# Nanobody replacements against a Sphingomonas toxin

A tryptophan on a helix marks the site considered here on a toxin from Sphingomonas. The binder was a 119-residue nanobody.

Target sequence: MKAIVRLPRAIADLDDIWYYIAQDNPDAAFRTVQRISEATARLRDHPFSGPALEETEFRTISAPPYTIYYKVTDRSVLIVRVLHSARDVRRVSFD

Starting nanobody: QVQLAETGGGLVQPGGARTLSCAASESISSINIMGWYRQAPGKPRELVAEITNGGVTKYGDSLKGRFTISRDNAANTVNLQMNNLAPEDTALYYCNAKRIRNFEVNEYWGQGTQVTVSS

The predicted pose of the binder on its target:
Amino acid sequence: MKAIVRLPRAIADLDDIWYYIAQDNPDAAFRTVQRISEATARLRDHPFSGPALEETEFRTISAPPYTIYYKVTDRSVLIVRVLHSARDVRRVSFD
Amino acid sequence: QVQLAETGGGLVQPGGARTLSCAASESISSINIMGWYRQAPGKPRELVAEITNGGVTKYGDSLKGRFTISRDNAANTVNLQMNNLAPEDTALYYCNAKRIRNFEVNEYWGQGTQVTVSS
């Protein structure tokens, strides 16, 4: 069982998702974030459950319409980004 | 942990007005959604009104524009103005808060305040 660490860029991504959806539908925004939270929480017990992203050190899991990008270390799962699944990941910073 | 305290309930005559207030133990600017739900005897709990930390509001379908939710950041309260009250508005009114912090989502409820509309 590994600790979940949410990196600053992922927290900012989640804030952006919240505000984007909440402008039109606060309940949908809250439920969307809840699904993302639940998906990330499952990685504590199942850190390798998401497929590896080829040519990178990252793995992904889905919380439609979003994709969670993460990295597994010896002690931790690092949540790196949360992006809309239609985004072109080749043009995205994983800093 | 957010603690919520409702005030403003009581007995009111039909056609009357009343303001409910919900005080929060943390800054309301850090709470993503605050709102009011109500439950009448024998009925499911239903949304009355909610407001986001960005000021977006939503109202329950059956209120006919009689209720207004607002934030008071100085008092750290969320208020529900109820006008033209009718017997069907009799219910236990609950404050609700939904917060997102660091990927953690939490929901909090107050104890409720009774509003009774009768002649």

Numbering runs sequentially along each chain rather than following an antibody scheme, and residues belong to the binder unless assigned to the target. Initially, the tryptophan, target W18, met N32 and I33 of CDR1, T52 of CDR2 and I100 of CDR3.

All structures and outcomes here were computed, not measured.

## T52R/K58L/E104D

Engineered into the starting design, T52R/K58L/E104D greatly loosened predicted binding. T52 had rested against target W18 and P26, while K58 in CDR2 and E104 in CDR3 only grazed the surface. No reliable pose emerged. A long, charged arginine may have fitted poorly at 52, but the replacements were not tested separately. The starting design stayed.

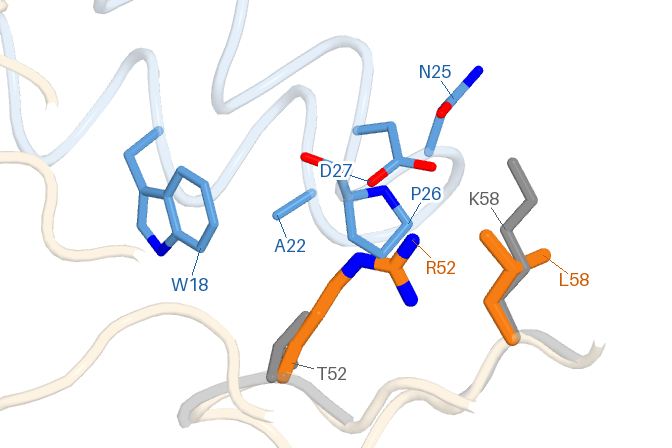
T52R and K58L laid onto the earlier pose near target W18, N25 and P26, with old side chains gray, new ones orange and target residues blue. These views use one predicted model apiece and draw its polar contacts as dashes; the text follows the consensus of the predictions, so the two can differ.

## N102D

The replacement modeled here was N102D, and it appeared to enhance binding. In CDR3, N102 had only brushed target R6 and I11. The aspartate settled against target I11, while F103 lost contact with target I36. A negative charge may suit the neighborhood of target R6, although no salt bridge appeared. This candidate became the running best.

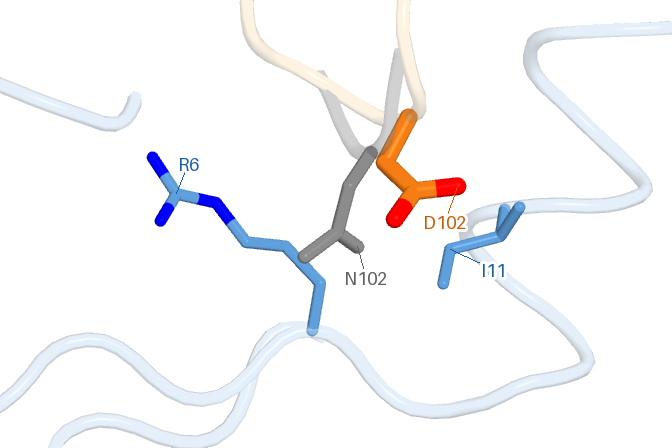
N102D beside target R6 and I11.

## N32Y

With N32Y, the binder was predicted to bind far less avidly. The small CDR1 asparagine had lain against target W18, and the tyrosine candidate could not be placed with confidence. There may be too little room there for another ring. N32 stayed.

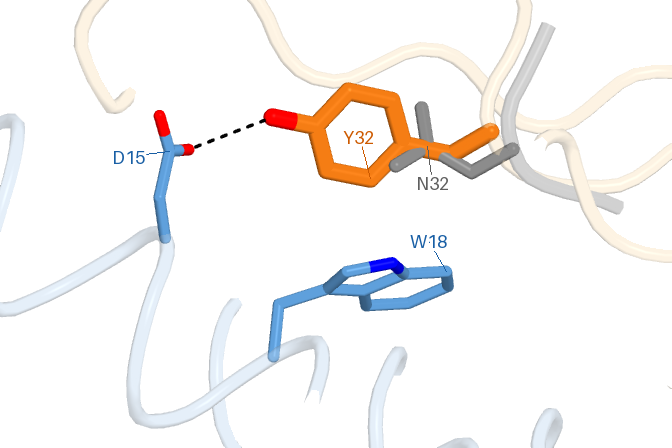
N32Y beside target D15 and W18.

## I33D

Carrying I33D, the binder was computed to bind better than the running best. The isoleucine had touched target W18 and P26, whereas aspartate kept only the tryptophan. In CDR2, E50 now met target P26 and escaped the like charge of target D27, and N53 gained a hydrogen bond to target Y19. Removing the branched hydrophobic side chain may have let CDR2 sit more comfortably. I33D was carried forward.

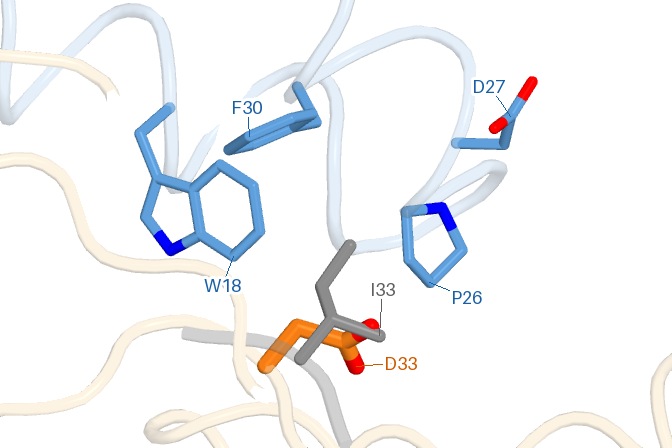
I33D among target W18, P26, D27 and F30.

## V105A

When V105A was modeled, the complex was about as stable as before. Alanine kept this CDR3 position's contacts with target F30, V33 and Q34, suggesting that valine's extra bulk was dispensable. K98 gained a salt bridge to target D27 but approached the positive target R31. Meanwhile, N53 lost its hydrogen bond to target Y19, and D102 its contact with target I11. The candidate was set aside.

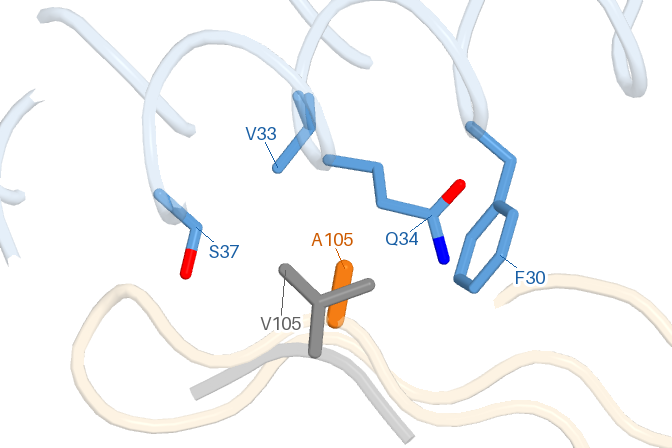
V105A beside target F30, V33 and Q34.

## D33N

Introduced into the running best, D33N loosened predicted binding. The side chain traded target W18 for target F30, and E50 again lay near the negative target D27. D102 also lost target I11, and V105 lost target Q34. Since asparagine and aspartate are similar in size, the renewed repulsion and lost packing are likelier explanations than bulk. D33 stayed.

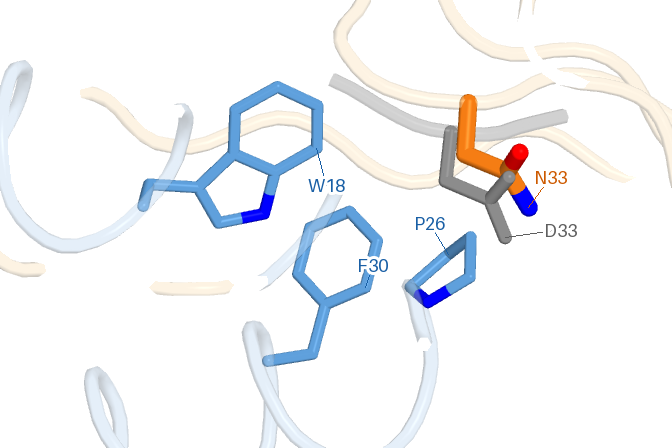
D33N among target W18, P26 and F30.

## F103H

Modeled next, F103H appeared to impair binding severely. This CDR3 phenylalanine had nestled among target R6, A10, I11, L14, T40, I79 and V82, with its backbone hydrogen-bonded to target S37. Histidine gave no trustworthy pose. Its smaller, more polar ring probably suited that largely hydrophobic pocket poorly, and F103 was retained.

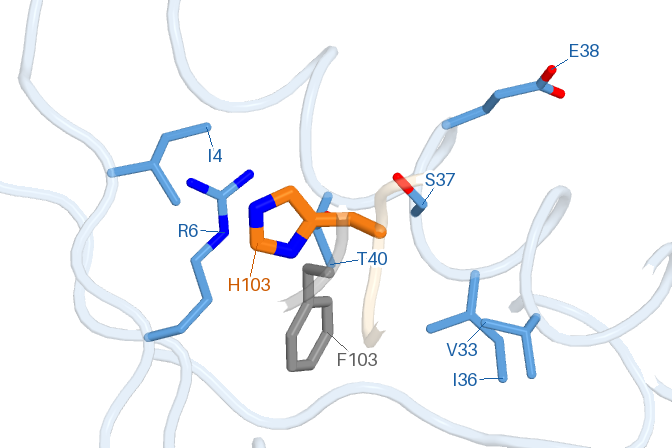
F103H laid onto the earlier pose near target R6, I36, S37 and T40.

## N32W/N53M/K58T

With N32W/N53M/K58T, the binder was expected to bind much less avidly. N32 had touched target W18, N53 had hydrogen-bonded to target W18 and Y19, and K58 had been peripheral. The new pose was uncertain. Bulk at 32 would echo N32Y, and methionine lacks asparagine's hydrogen-bonding amide, but neither effect was isolated. The candidate was dropped.

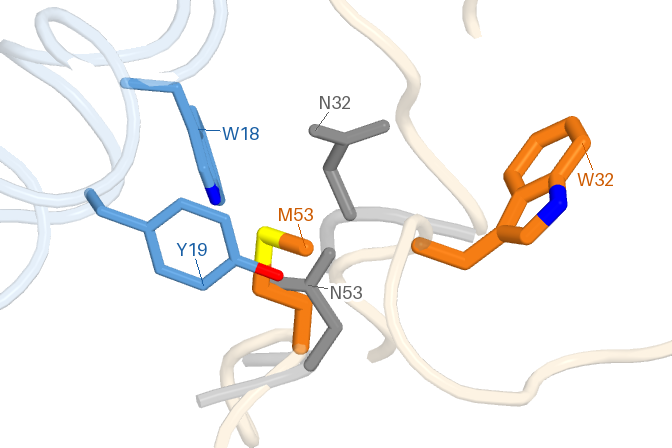
N53M and N32W laid onto the earlier pose beside target W18 and Y19.

## E50H

Carrying E50H, the binder was predicted to bind worse than the running best. Histidine kept this CDR2 position's contact with target P26, and target D27 gained a hydrogen bond from Y37 and a salt bridge from K98. However, T52 came away from target W18 and P26, and I100 from target F30. The lost packing apparently outweighed the polar gains, so E50 stayed.

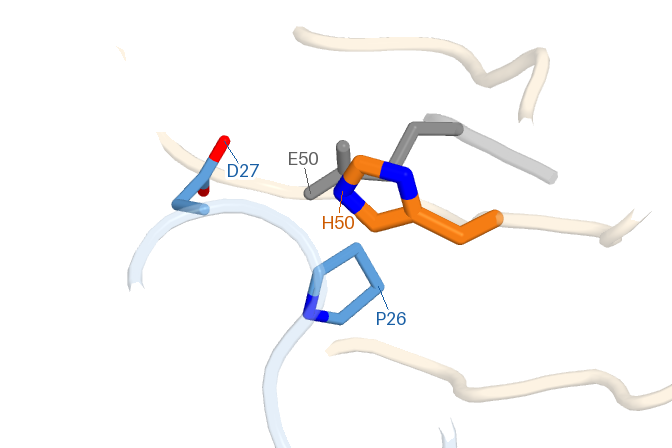
E50H beside target P26 and D27.

## N53I/D102V/F103Q

When N53I/D102V/F103Q was modeled, the complex was strongly destabilized. The replacements removed the amide bonded to target W18 and Y19, the aspartate beside target I11 and the ring in the hydrophobic pocket. No dependable pose remained. Given F103H, losing the phenylalanine might have been enough, though the others could have contributed. None was kept.

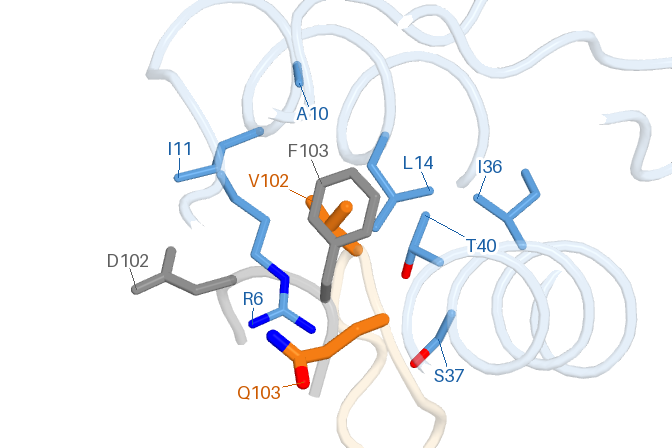
F103Q and D102V laid onto the earlier pose near target R6, I11, L14 and S37.

## D33A/G54N/V105A

Engineered into the running best, D33A/G54N/V105A tightened predicted binding. A33 still touched target W18, and A105 still met target F30, V33 and Q34. In CDR2, N54 leaned on target Y19, which glycine had scarcely reached. K98 formed a salt bridge with target D27 while nearing target R31, but T52 lost target W18 and D102 lost target I11.

V105A alone had been about neutral, so the gain plausibly involved the other replacements or their combination. All three entered the running best.

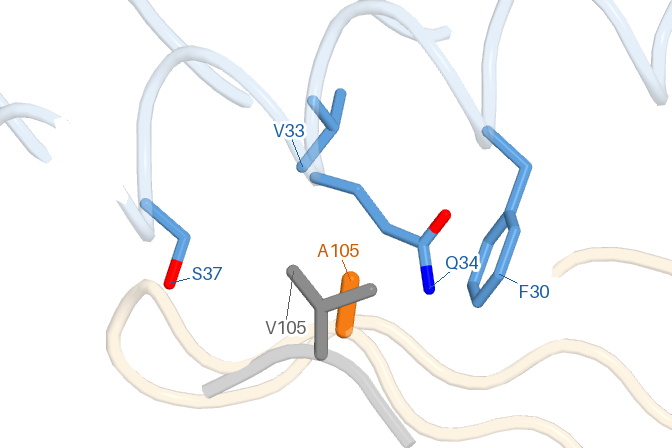
V105A among target F30, V33, Q34 and S37.

## N106I

In this case N106I was modeled, and it appeared to leave binding essentially unaffected. Both side chains at this CDR3 position merely skimmed target F30, so the added hydrophobic surface apparently found little to cover. N106 stayed.

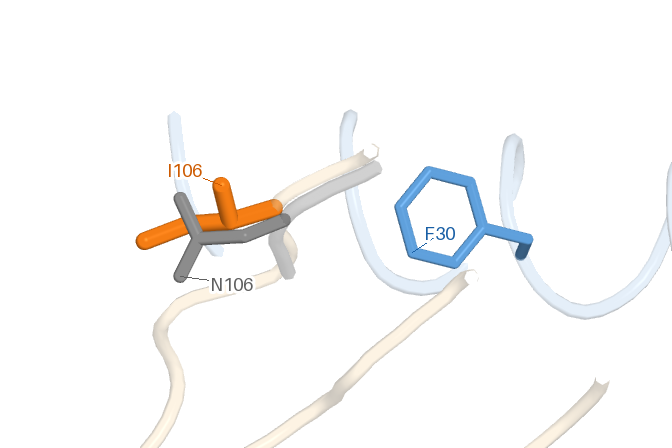
N106I near target F30.

## N54R

With N54R, the binder was predicted to bind much as before. Arginine lay against target Y19 as asparagine had, without gaining a charged partner. This contact seemed to tolerate quite different side chains. N54 remained.

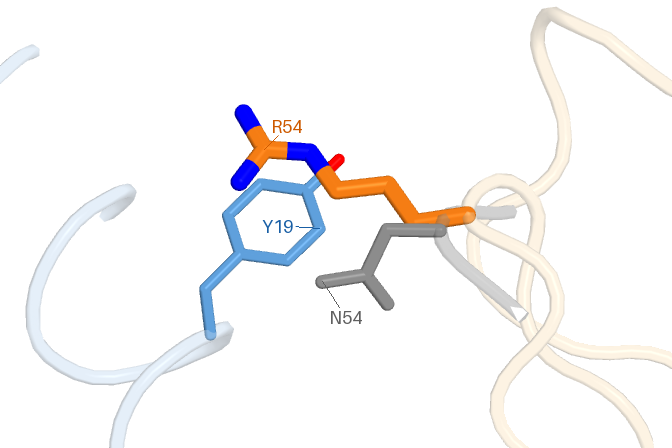
N54R beside target Y19.

## V56I

Carrying V56I, the binder was computed to bind much like the running best. Either CDR2 side chain rested on target Q23, and the extra carbon reached nothing new. V56 was retained.

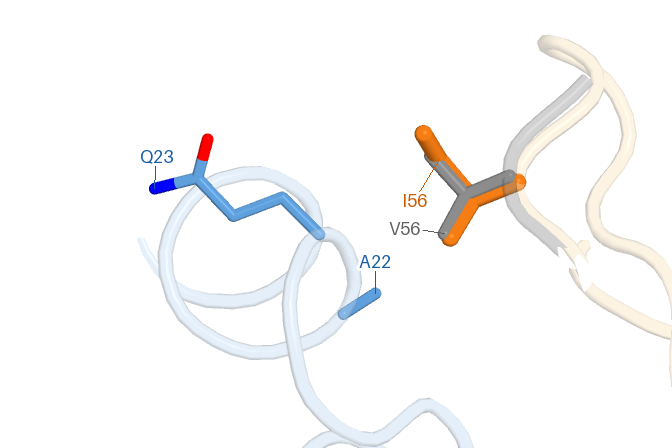
V56I beside target A22 and Q23.

## N106Y

When N106Y was modeled, the complex was largely unaffected in stability. Tyrosine, like asparagine, hardly reached target F30. E104 gained a salt bridge to target R6 and a hydrogen bond to target S37, and the contacts do not explain why these brought no benefit. The candidate was not adopted.

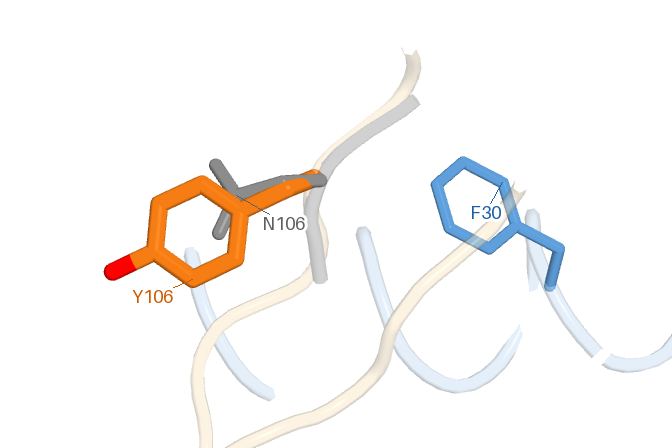
N106Y near target F30.

## N106T

Introduced into the running best, N106T roughly preserved predicted binding. Threonine also made only glancing contact with target F30, consistent with a position at the edge of the interface. The running best stood.

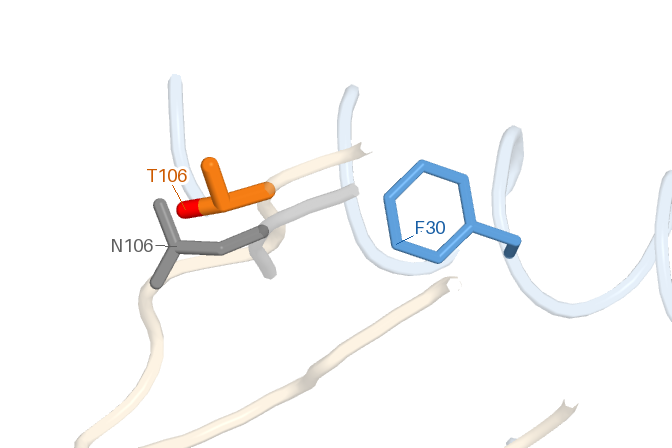
N106T near target F30.

## The resulting design

The overall best carried I33A/G54N/N102D/V105A relative to the start. It was predicted to bind far better than the starting design, with a confidently modeled interface.

Final sequence: QVQLAETGGGLVQPGGARTLSCAASESISSINAMGWYRQAPGKPRELVAEITNNGVTKYGDSLKGRFTISRDNAANTVNLQMNNLAPEDTALYYCNAKRIRDFEANEYWGQGTQVTVSS

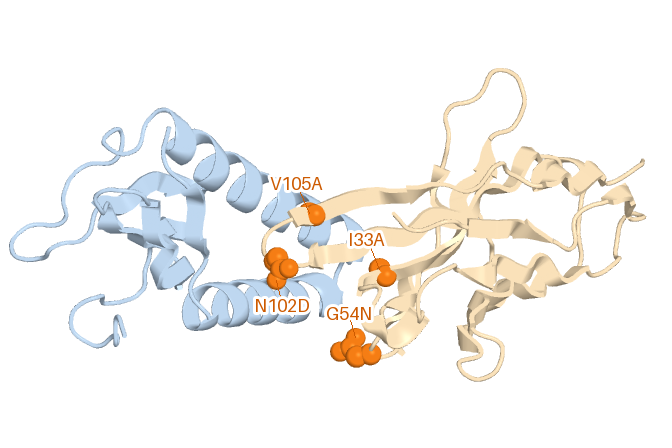
The whole final complex, with the target pale blue, the binder pale orange and side chains that differ from the start as orange spheres.

## What this target wants from a binder

The predictions favor a hydrophobic CDR3 anchor: phenylalanine at 103 in the pocket around target L14, I79 and V82, supported by I100 against target W18, F30 and V33. Aspartate was preferred to asparagine at 102, although its packing did not persist, and alanine sufficed at 105. In the final model, K98 paired with target D27 and E107 with target R31, though each also lay near a like charge.

Around target W18 and Y19, the predictions favor compact residues at 32 and 33, with asparagine at the former and alanine or aspartate at the latter. The best design also had a hydrogen-bonding asparagine at 53, a side chain at 54 that reached the tyrosine, and E50 and T52 against target P26. Positions 56 and 106 tolerated the replacements tried without gaining from them.

The predictions argue against large rings at 32, asparagine at 33, histidine at 50 and polar side chains at 103. They also caution against trusting a new salt bridge alone, since several appeared without any predicted improvement.